Q: The target is the bacterial flagellar assembly factor FliW: MSITETKYFGKISFEPESELEFPRGLPGFDGRKRFLAVTFPASEPLVYLQSLEDPDLCFITMPLLAVDPRYRLTVGREDLNLLGLPPASQPRIGVDVMCLTVLSMREEGPTANLLAPIVVNLRNRRAVQAIAPEGEYSHQFELMPAEAPVCS

The starting minibinder is: MIPRVGLTTEEYQSLIPAAFNPEYSEEEVERALRRARENVLRILYEFVADEEDGLGEVLRAALR

In silico complex, binder last:
Amino acid sequence: MSITETKYFGKISFEPESELEFPRGLPGFDGRKRFLAVTFPASEPLVYLQSLEDPDLCFITMPLLAVDPRYRLTVGREDLNLLGLPPASQPRIGVDVMCLTVLSMREEGPTANLLAPIVVNLRNRRAVQAIAPEGEYSHQFELMPAEAPVCS
Amino acid sequence: MIPRVGLTTEEYQSLIPAAFNPEYSEEEVERALRRARENVLRILYEFVADEEDGLGEVLRAALR
């Protein structure tokens, strides 16, 4: 049982087996490699990825399949190797890996990064942010459907 | 408000159970997952708007 300080959740107790390890880190975050996945019943299916190295760094994610149920995950060979997965076939979401999409807020509303999902090997908890093939998915997929103003 | 830490395989599957239920048709899965997305949108709207909810504070800070 270990304890970590976090800006938004205070002290969190966790088992070392709960850690997610990003062998290459997350792009743009100075080699931040160790995270916890945190959930609350009141905000399911949101998953908070809390850095173990920076108490102020936390990403809001959700299961990618809830955004696009027809999503086709493609993981490059280098990323498969980092995850400790065989190079010959693509991993199955919910069986071999979990797949989370990072949420952001734009002026027009919340968006999901479908271009670069977080992929976690369920067996060893290694993780990468995997870039999808060119042109297939948006990094700013709008979650809010377009709604025309409606006069009653 | 006690956090759950770790997100095991079973916990991940339980976040979107329709996606992993072999008894569901493709259309039933798609409808259930669309409803989950709509629940996320409701949560984001309600929690961001509620100044007295500690989880709203986290959401407002992290959604930049």

Where do they meet?

A: The binder's opening loop runs along a target strand, pairing backbones with target Ala37 and Thr39. Its first helix lies by target Pro63 and Met98, its second crosses Pro45, Leu46 and Met62, and its third reaches Tyr8 and Ile60. Every structure and binding outcome here is computed, not measured.

Q: In the first trial, do Gln13 to Asn and Arg37 to Tyr give better affinity than the start?

A: No, poorer predicted affinity, so the start remains the running best. Asn13 keeps the hydrogen bond to target Gly94's backbone, while position 37 trades target Leu143 for Met144. Contacts with target Leu65 and Pro69 also drop away. Neither change can be blamed alone.

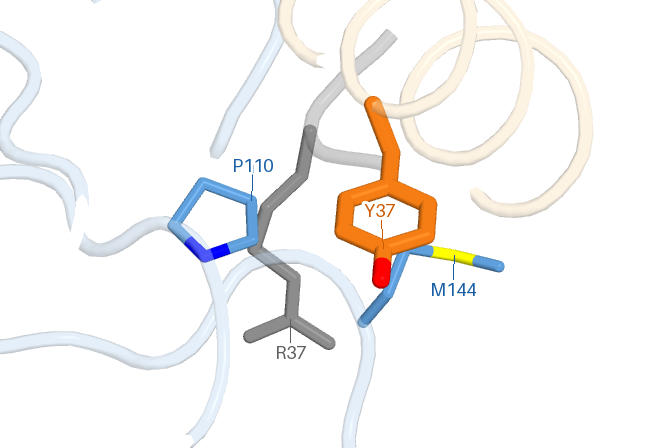
Arg37 to Tyr, with the old side chain gray, the new one orange, and target Pro110 and Met144 blue. Throughout, dashed lines are the polar contacts of just the one model drawn; the text goes by what most predictions agree on, which may be fewer bonds.

Q: Does Arg4 to Asn help or hurt?

A: Neither, in the prediction. The salt bridge to target Glu44 goes but the backbone bond to Thr39 stays, suggesting the charge is dispensable.

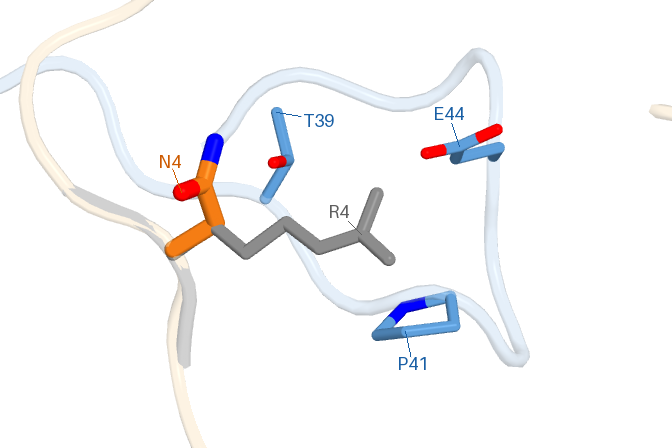
Arg4 to Asn, with target Thr39, Pro41 and Glu44.

Q: Is Leu59 to Ala harmful or helpful?

A: Neither, as modelled. This third-helix residue touches target Phe9 instead of Ile60, and binder Leu63 loses its backbone bond to target Met105, at no evident cost.

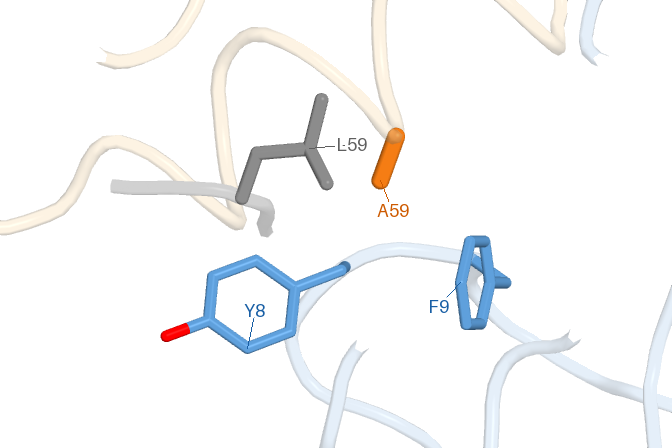
Leu59 to Ala, with target Tyr8 and Phe9.

Q: Does Leu7 to Glu give better affinity than the running best?

A: No, far poorer predicted affinity. Leu7 rests against target Ala37, Val47 and Met98, a nonpolar patch where burying a charge is probably costly. The variant cannot be placed reliably, so its contacts are unknown.

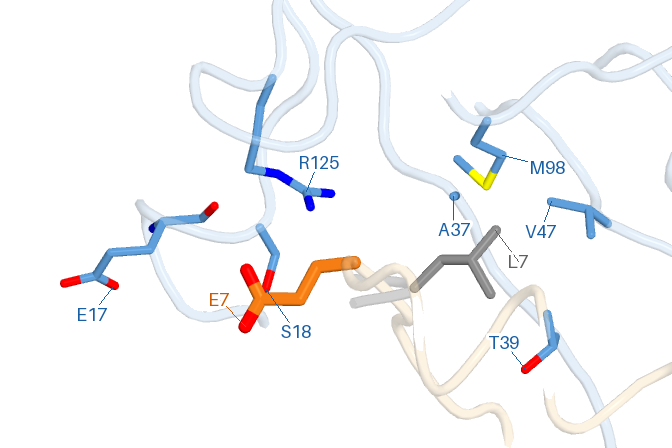
Leu7 to Glu, with target Ala37, Val47 and Met98.

Q: Does Ala19 to Ile help or hurt?

A: Neither, by prediction. This loop residue goes from grazing target Leu65 to sitting against it, but contacts elsewhere are both gained and lost, perhaps cancelling out.

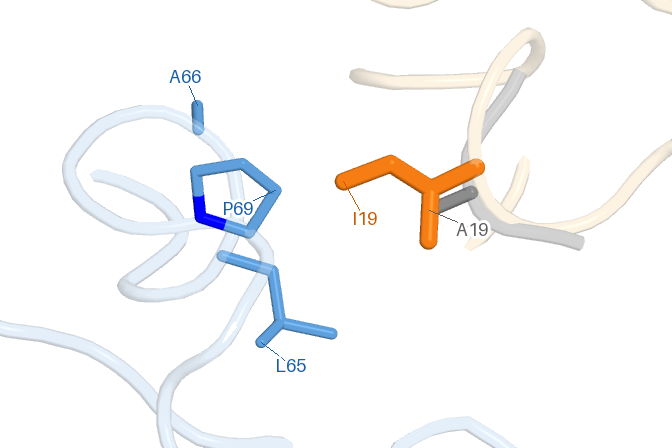
Ala19 to Ile, with target Leu65, Ala66 and Pro69.

Q: Are Pro3 to Ala and Tyr12 to Phe harmful or helpful together?

A: Harmful, as modelled. Position 3 still meets target Phe40. Tyr12 lies against target Pro63, Ile93, Gly94 and Met98 and hydrogen-bonds to Cys99's backbone, whereas Phe12 shifts to target Ala37 and Leu122. The hydroxyl may anchor the ring, though this trial doesn't isolate it.

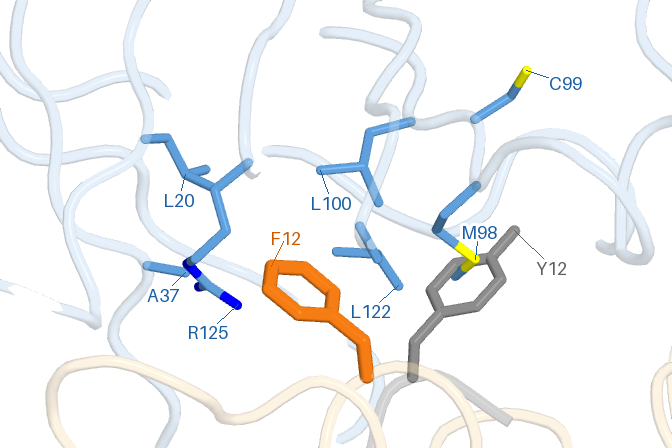
Tyr12 to Phe, with target Ala37, Met98, Cys99 and Leu122.

Q: Do Phe20 to Glu and Val40 to Thr improve affinity?

A: No, poorer affinity is predicted. Position 20 gives up target Ile93 and Gly94, and position 40 keeps target Met62 but loses Pro45 and Leu46. Both shed nonpolar contact, so either could be responsible.

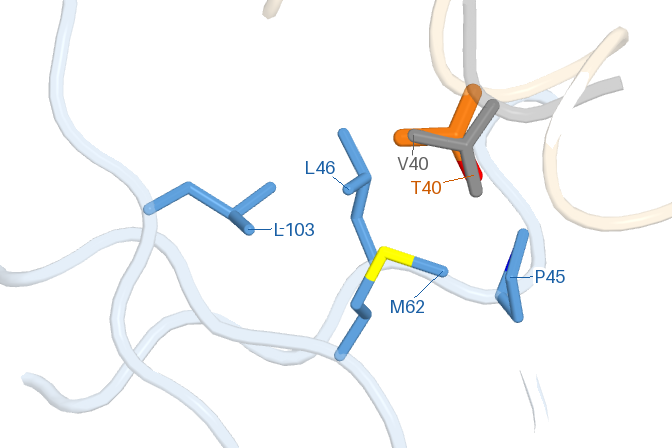
Val40 to Thr, with target Pro45, Leu46 and Met62.

Q: Does Asn39 to Arg help or hurt?

A: It helps in the prediction and is carried forward. Asn39, on the second helix, has no lasting partner. Arginine hydrogen-bonds to the backbone of target Pro41 and Glu44, probably because its length brings donors within reach of that loop.

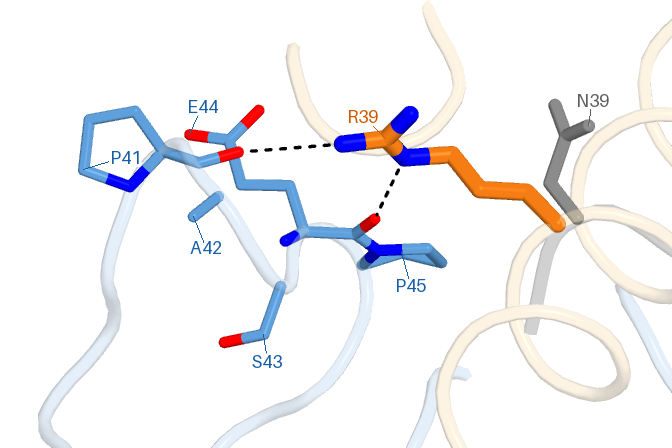
Asn39 to Arg, with the target loop from Pro41 to Pro45.

Q: Is Met1 to Asn harmful or helpful?

A: Neither, as computed. The binder's first residue loses target Ala42 but still touches Phe40, so methionine seems unnecessary.

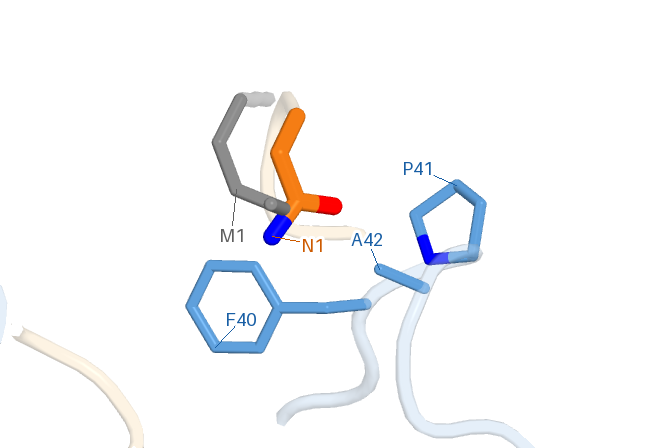
Met1 to Asn, with target Phe40, Pro41 and Ala42.

Q: Does Ala61 to Met improve affinity?

A: No, predicted affinity is about equal. Alanine touches target Tyr8, while methionine finds no stable partner, suggesting that contact matters little.

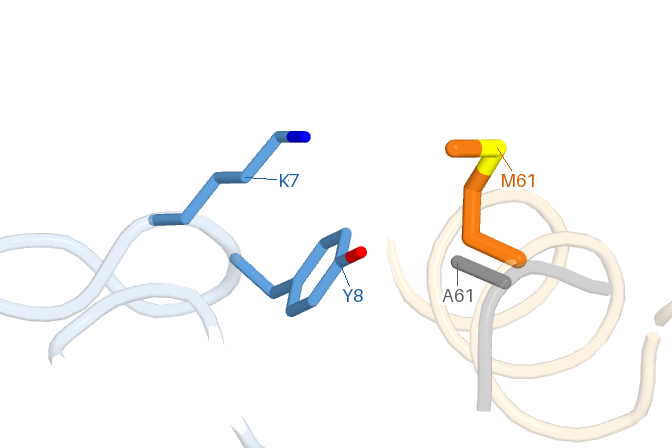
Ala61 to Met, with target Lys7 and Tyr8.

Q: Does Leu7 to Phe help or hurt?

A: It is predicted to hurt. The ring keeps target Val47 and Met98 but trades Ala37 for Thr39, and binder Gly6 loses its hydrogen bond to target Arg125. Taken with the glutamate result, this suggests the patch selects for shape as well as greasiness.

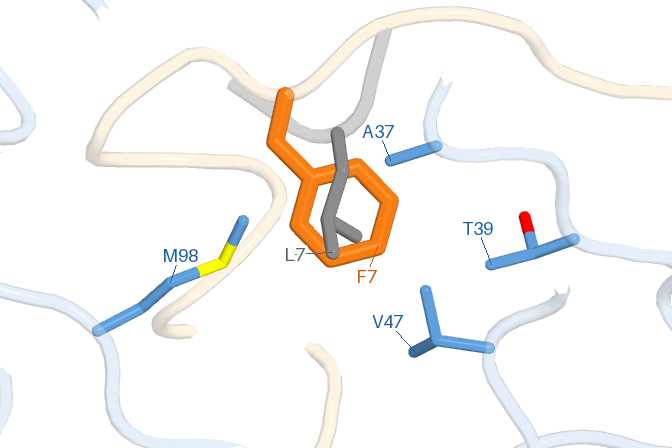
Leu7 to Phe, with target Ala37, Thr39, Val47 and Met98.

Q: Is Val40 to Ser harmful or helpful?

A: Harmful, by prediction. Valine spans target Pro45, Leu46 and Met62, while serine reaches only Pro45. Like threonine earlier, a polar side chain seems to cover this hydrophobic surface poorly.

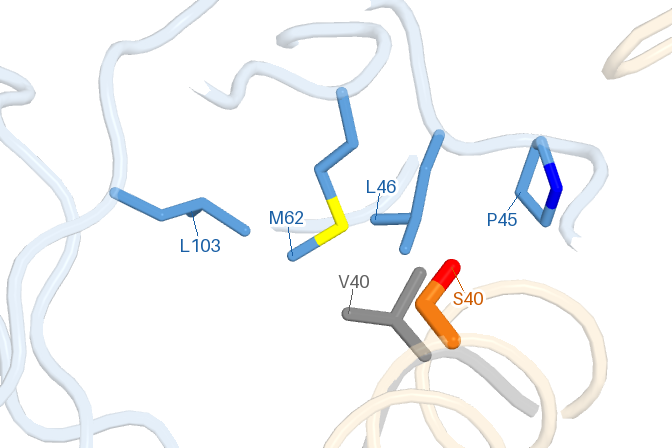
Val40 to Ser, with target Pro45, Leu46 and Met62.

Q: Does Ile16 to Phe give better affinity than the running best?

A: Yes, better predicted affinity, and it is kept alongside Arg39. This loop residue retains target Ala66 and exchanges Pro63 for Leu65. Binder Ala19 and Val29 also settle against target Leu65 and Pro69, respectively. That packing may outweigh the lost salt bridge between binder Glu30 and target Arg70.

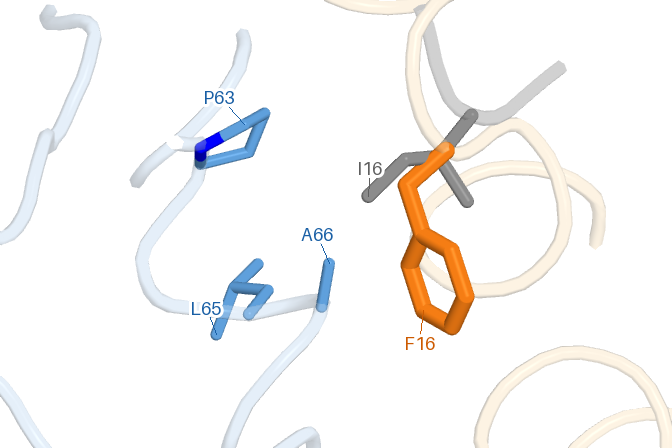
Ile16 to Phe, with target Pro63, Leu65 and Ala66.

Q: Does Ala61 to Ile help or hurt?

A: Neither, as modelled. Like methionine, isoleucine loses target Tyr8 without finding a steady replacement.

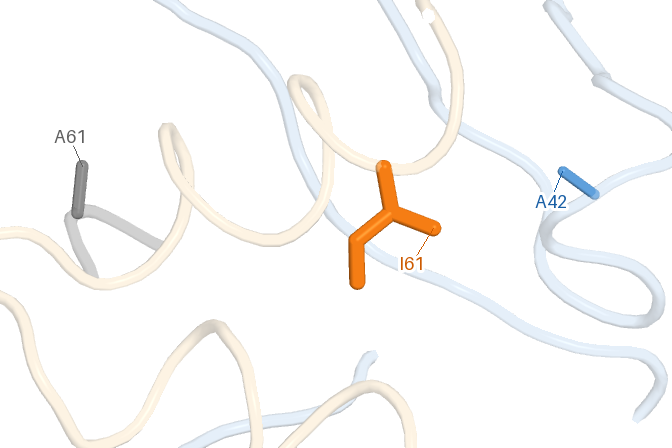
Ala61 to Ile, with target Ala42.

Q: Is Ala19 to Lys harmful or helpful?

A: Very harmful, in the prediction. Lysine still meets target Leu65, binder Phe20 loses target Ile93, and the salt bridge to target Arg70 returns. These contacts hardly explain so large a drop. Since isoleucine is tolerated in an earlier design, charge beside a nonpolar patch is a likelier cause than bulk.

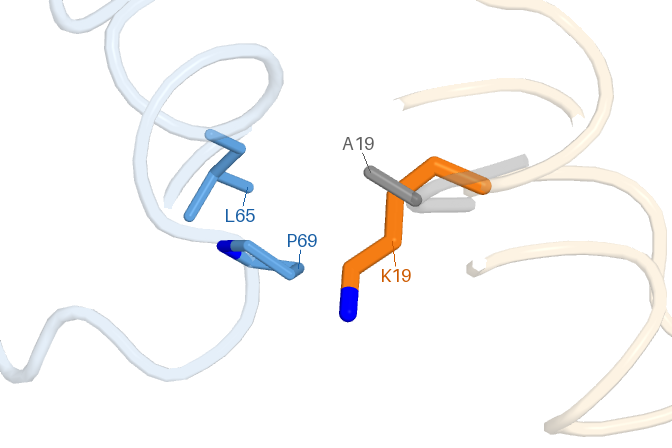
Ala19 to Lys, with target Leu65 and Pro69.

Q: Does Leu41 to Val improve affinity?

A: Yes, better affinity is predicted, making this the running best. Both side chains touch target Pro110, Leu143 and Met144, so local contacts don't explain it. The smaller residue may let the helices resettle: binder Val48 gains target Met105, while third-helix contacts reshuffle.

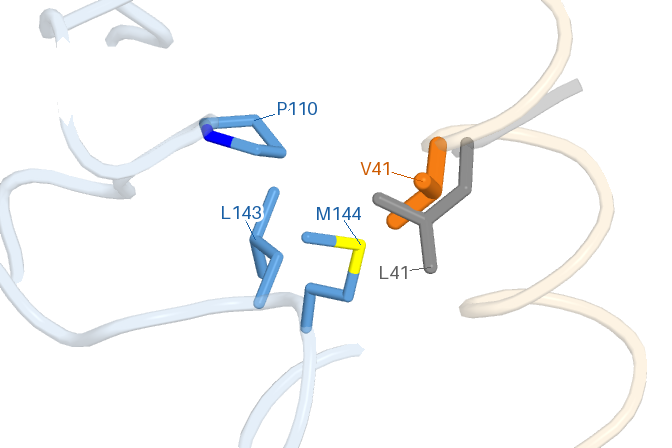
Leu41 to Val, with target Pro110, Leu143 and Met144.

Q: Does Phe47 to Met help or hurt?

A: Neither, as computed. Methionine loses target Leu46 but keeps Tyr48 and Ile60, which seems to be enough nonpolar contact.

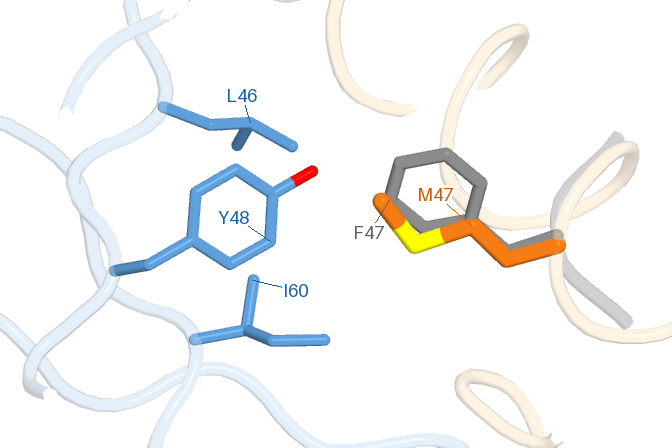
Phe47 to Met, with target Leu46, Tyr48 and Ile60.

Q: Is Phe20 to Trp harmful or helpful?

A: Harmful, as modelled. The larger ring adds target Ile93 to Leu65 and Gly94, but binder Tyr12 loses its own contact with that isoleucine. Tryptophan may be crowding a useful neighbor.

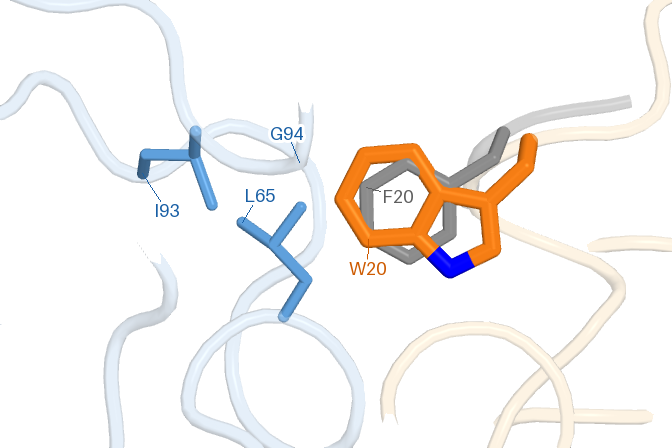
Phe20 to Trp, with target Leu65, Ile93 and Gly94.

Q: Do Met1 to Asn and Leu63 to Ala give better affinity than the running best?

A: Yes, better predicted affinity, and both are kept. Where Met1 only skims the target, Asn1 rests on target Phe40 and hydrogen-bonds to Ala42's backbone. Position 63 makes only glancing contact either way. Asn1 alone is neutral in an earlier design and Ala63 is never tried alone, so the credit goes to the pair.

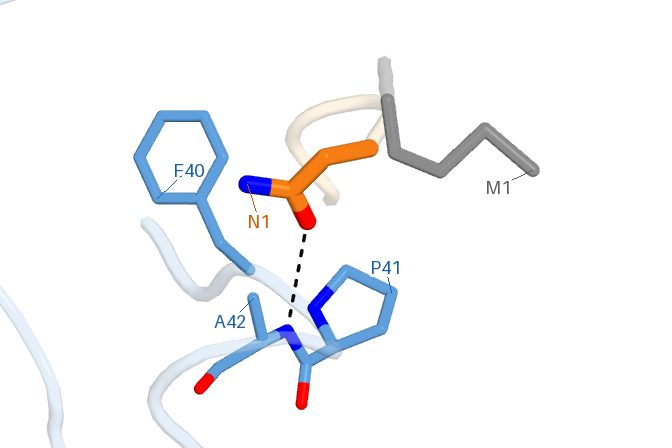
Met1 to Asn, with target Phe40, Pro41 and Ala42.

Q: Which design is best overall?

A: The one carrying Asn1, Phe16, Arg39, Val41 and Ala63, predicted to bind far better than the start and with a confidently modelled interface: NIPRVGLTTEEYQSLFPAAFNPEYSEEEVERALRRARERVVRILYEFVADEEDGLGEVLRAAAR

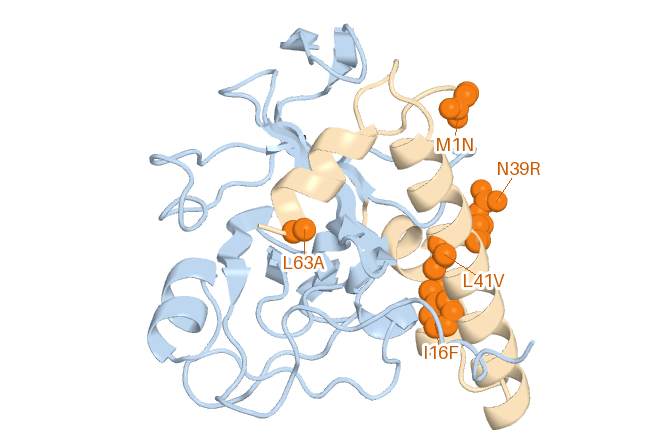
The final complex, with the target pale blue, the binder pale orange and the changed side chains as orange spheres.

Q: What does FliW want from a binder?

A: The predictions favor well-fitted nonpolar side chains: Leu7 against target Ala37, Val47 and Met98; Phe16 and Phe20 around target Leu65; Val40 on target Pro45, Leu46 and Met62; and a compact Val41 by target Pro110. They also favor hydrogen bonds to the target's backbone, from binder Arg39 and probably Tyr12. The salt bridges from binder positions 4 and 30 appear expendable, and positions 47, 59 and 61 tolerate the changes tried. The predictions argue against glutamate at binder position 7, lysine at 19, a small polar residue at 40, and extra aromatic bulk at 7 or 20.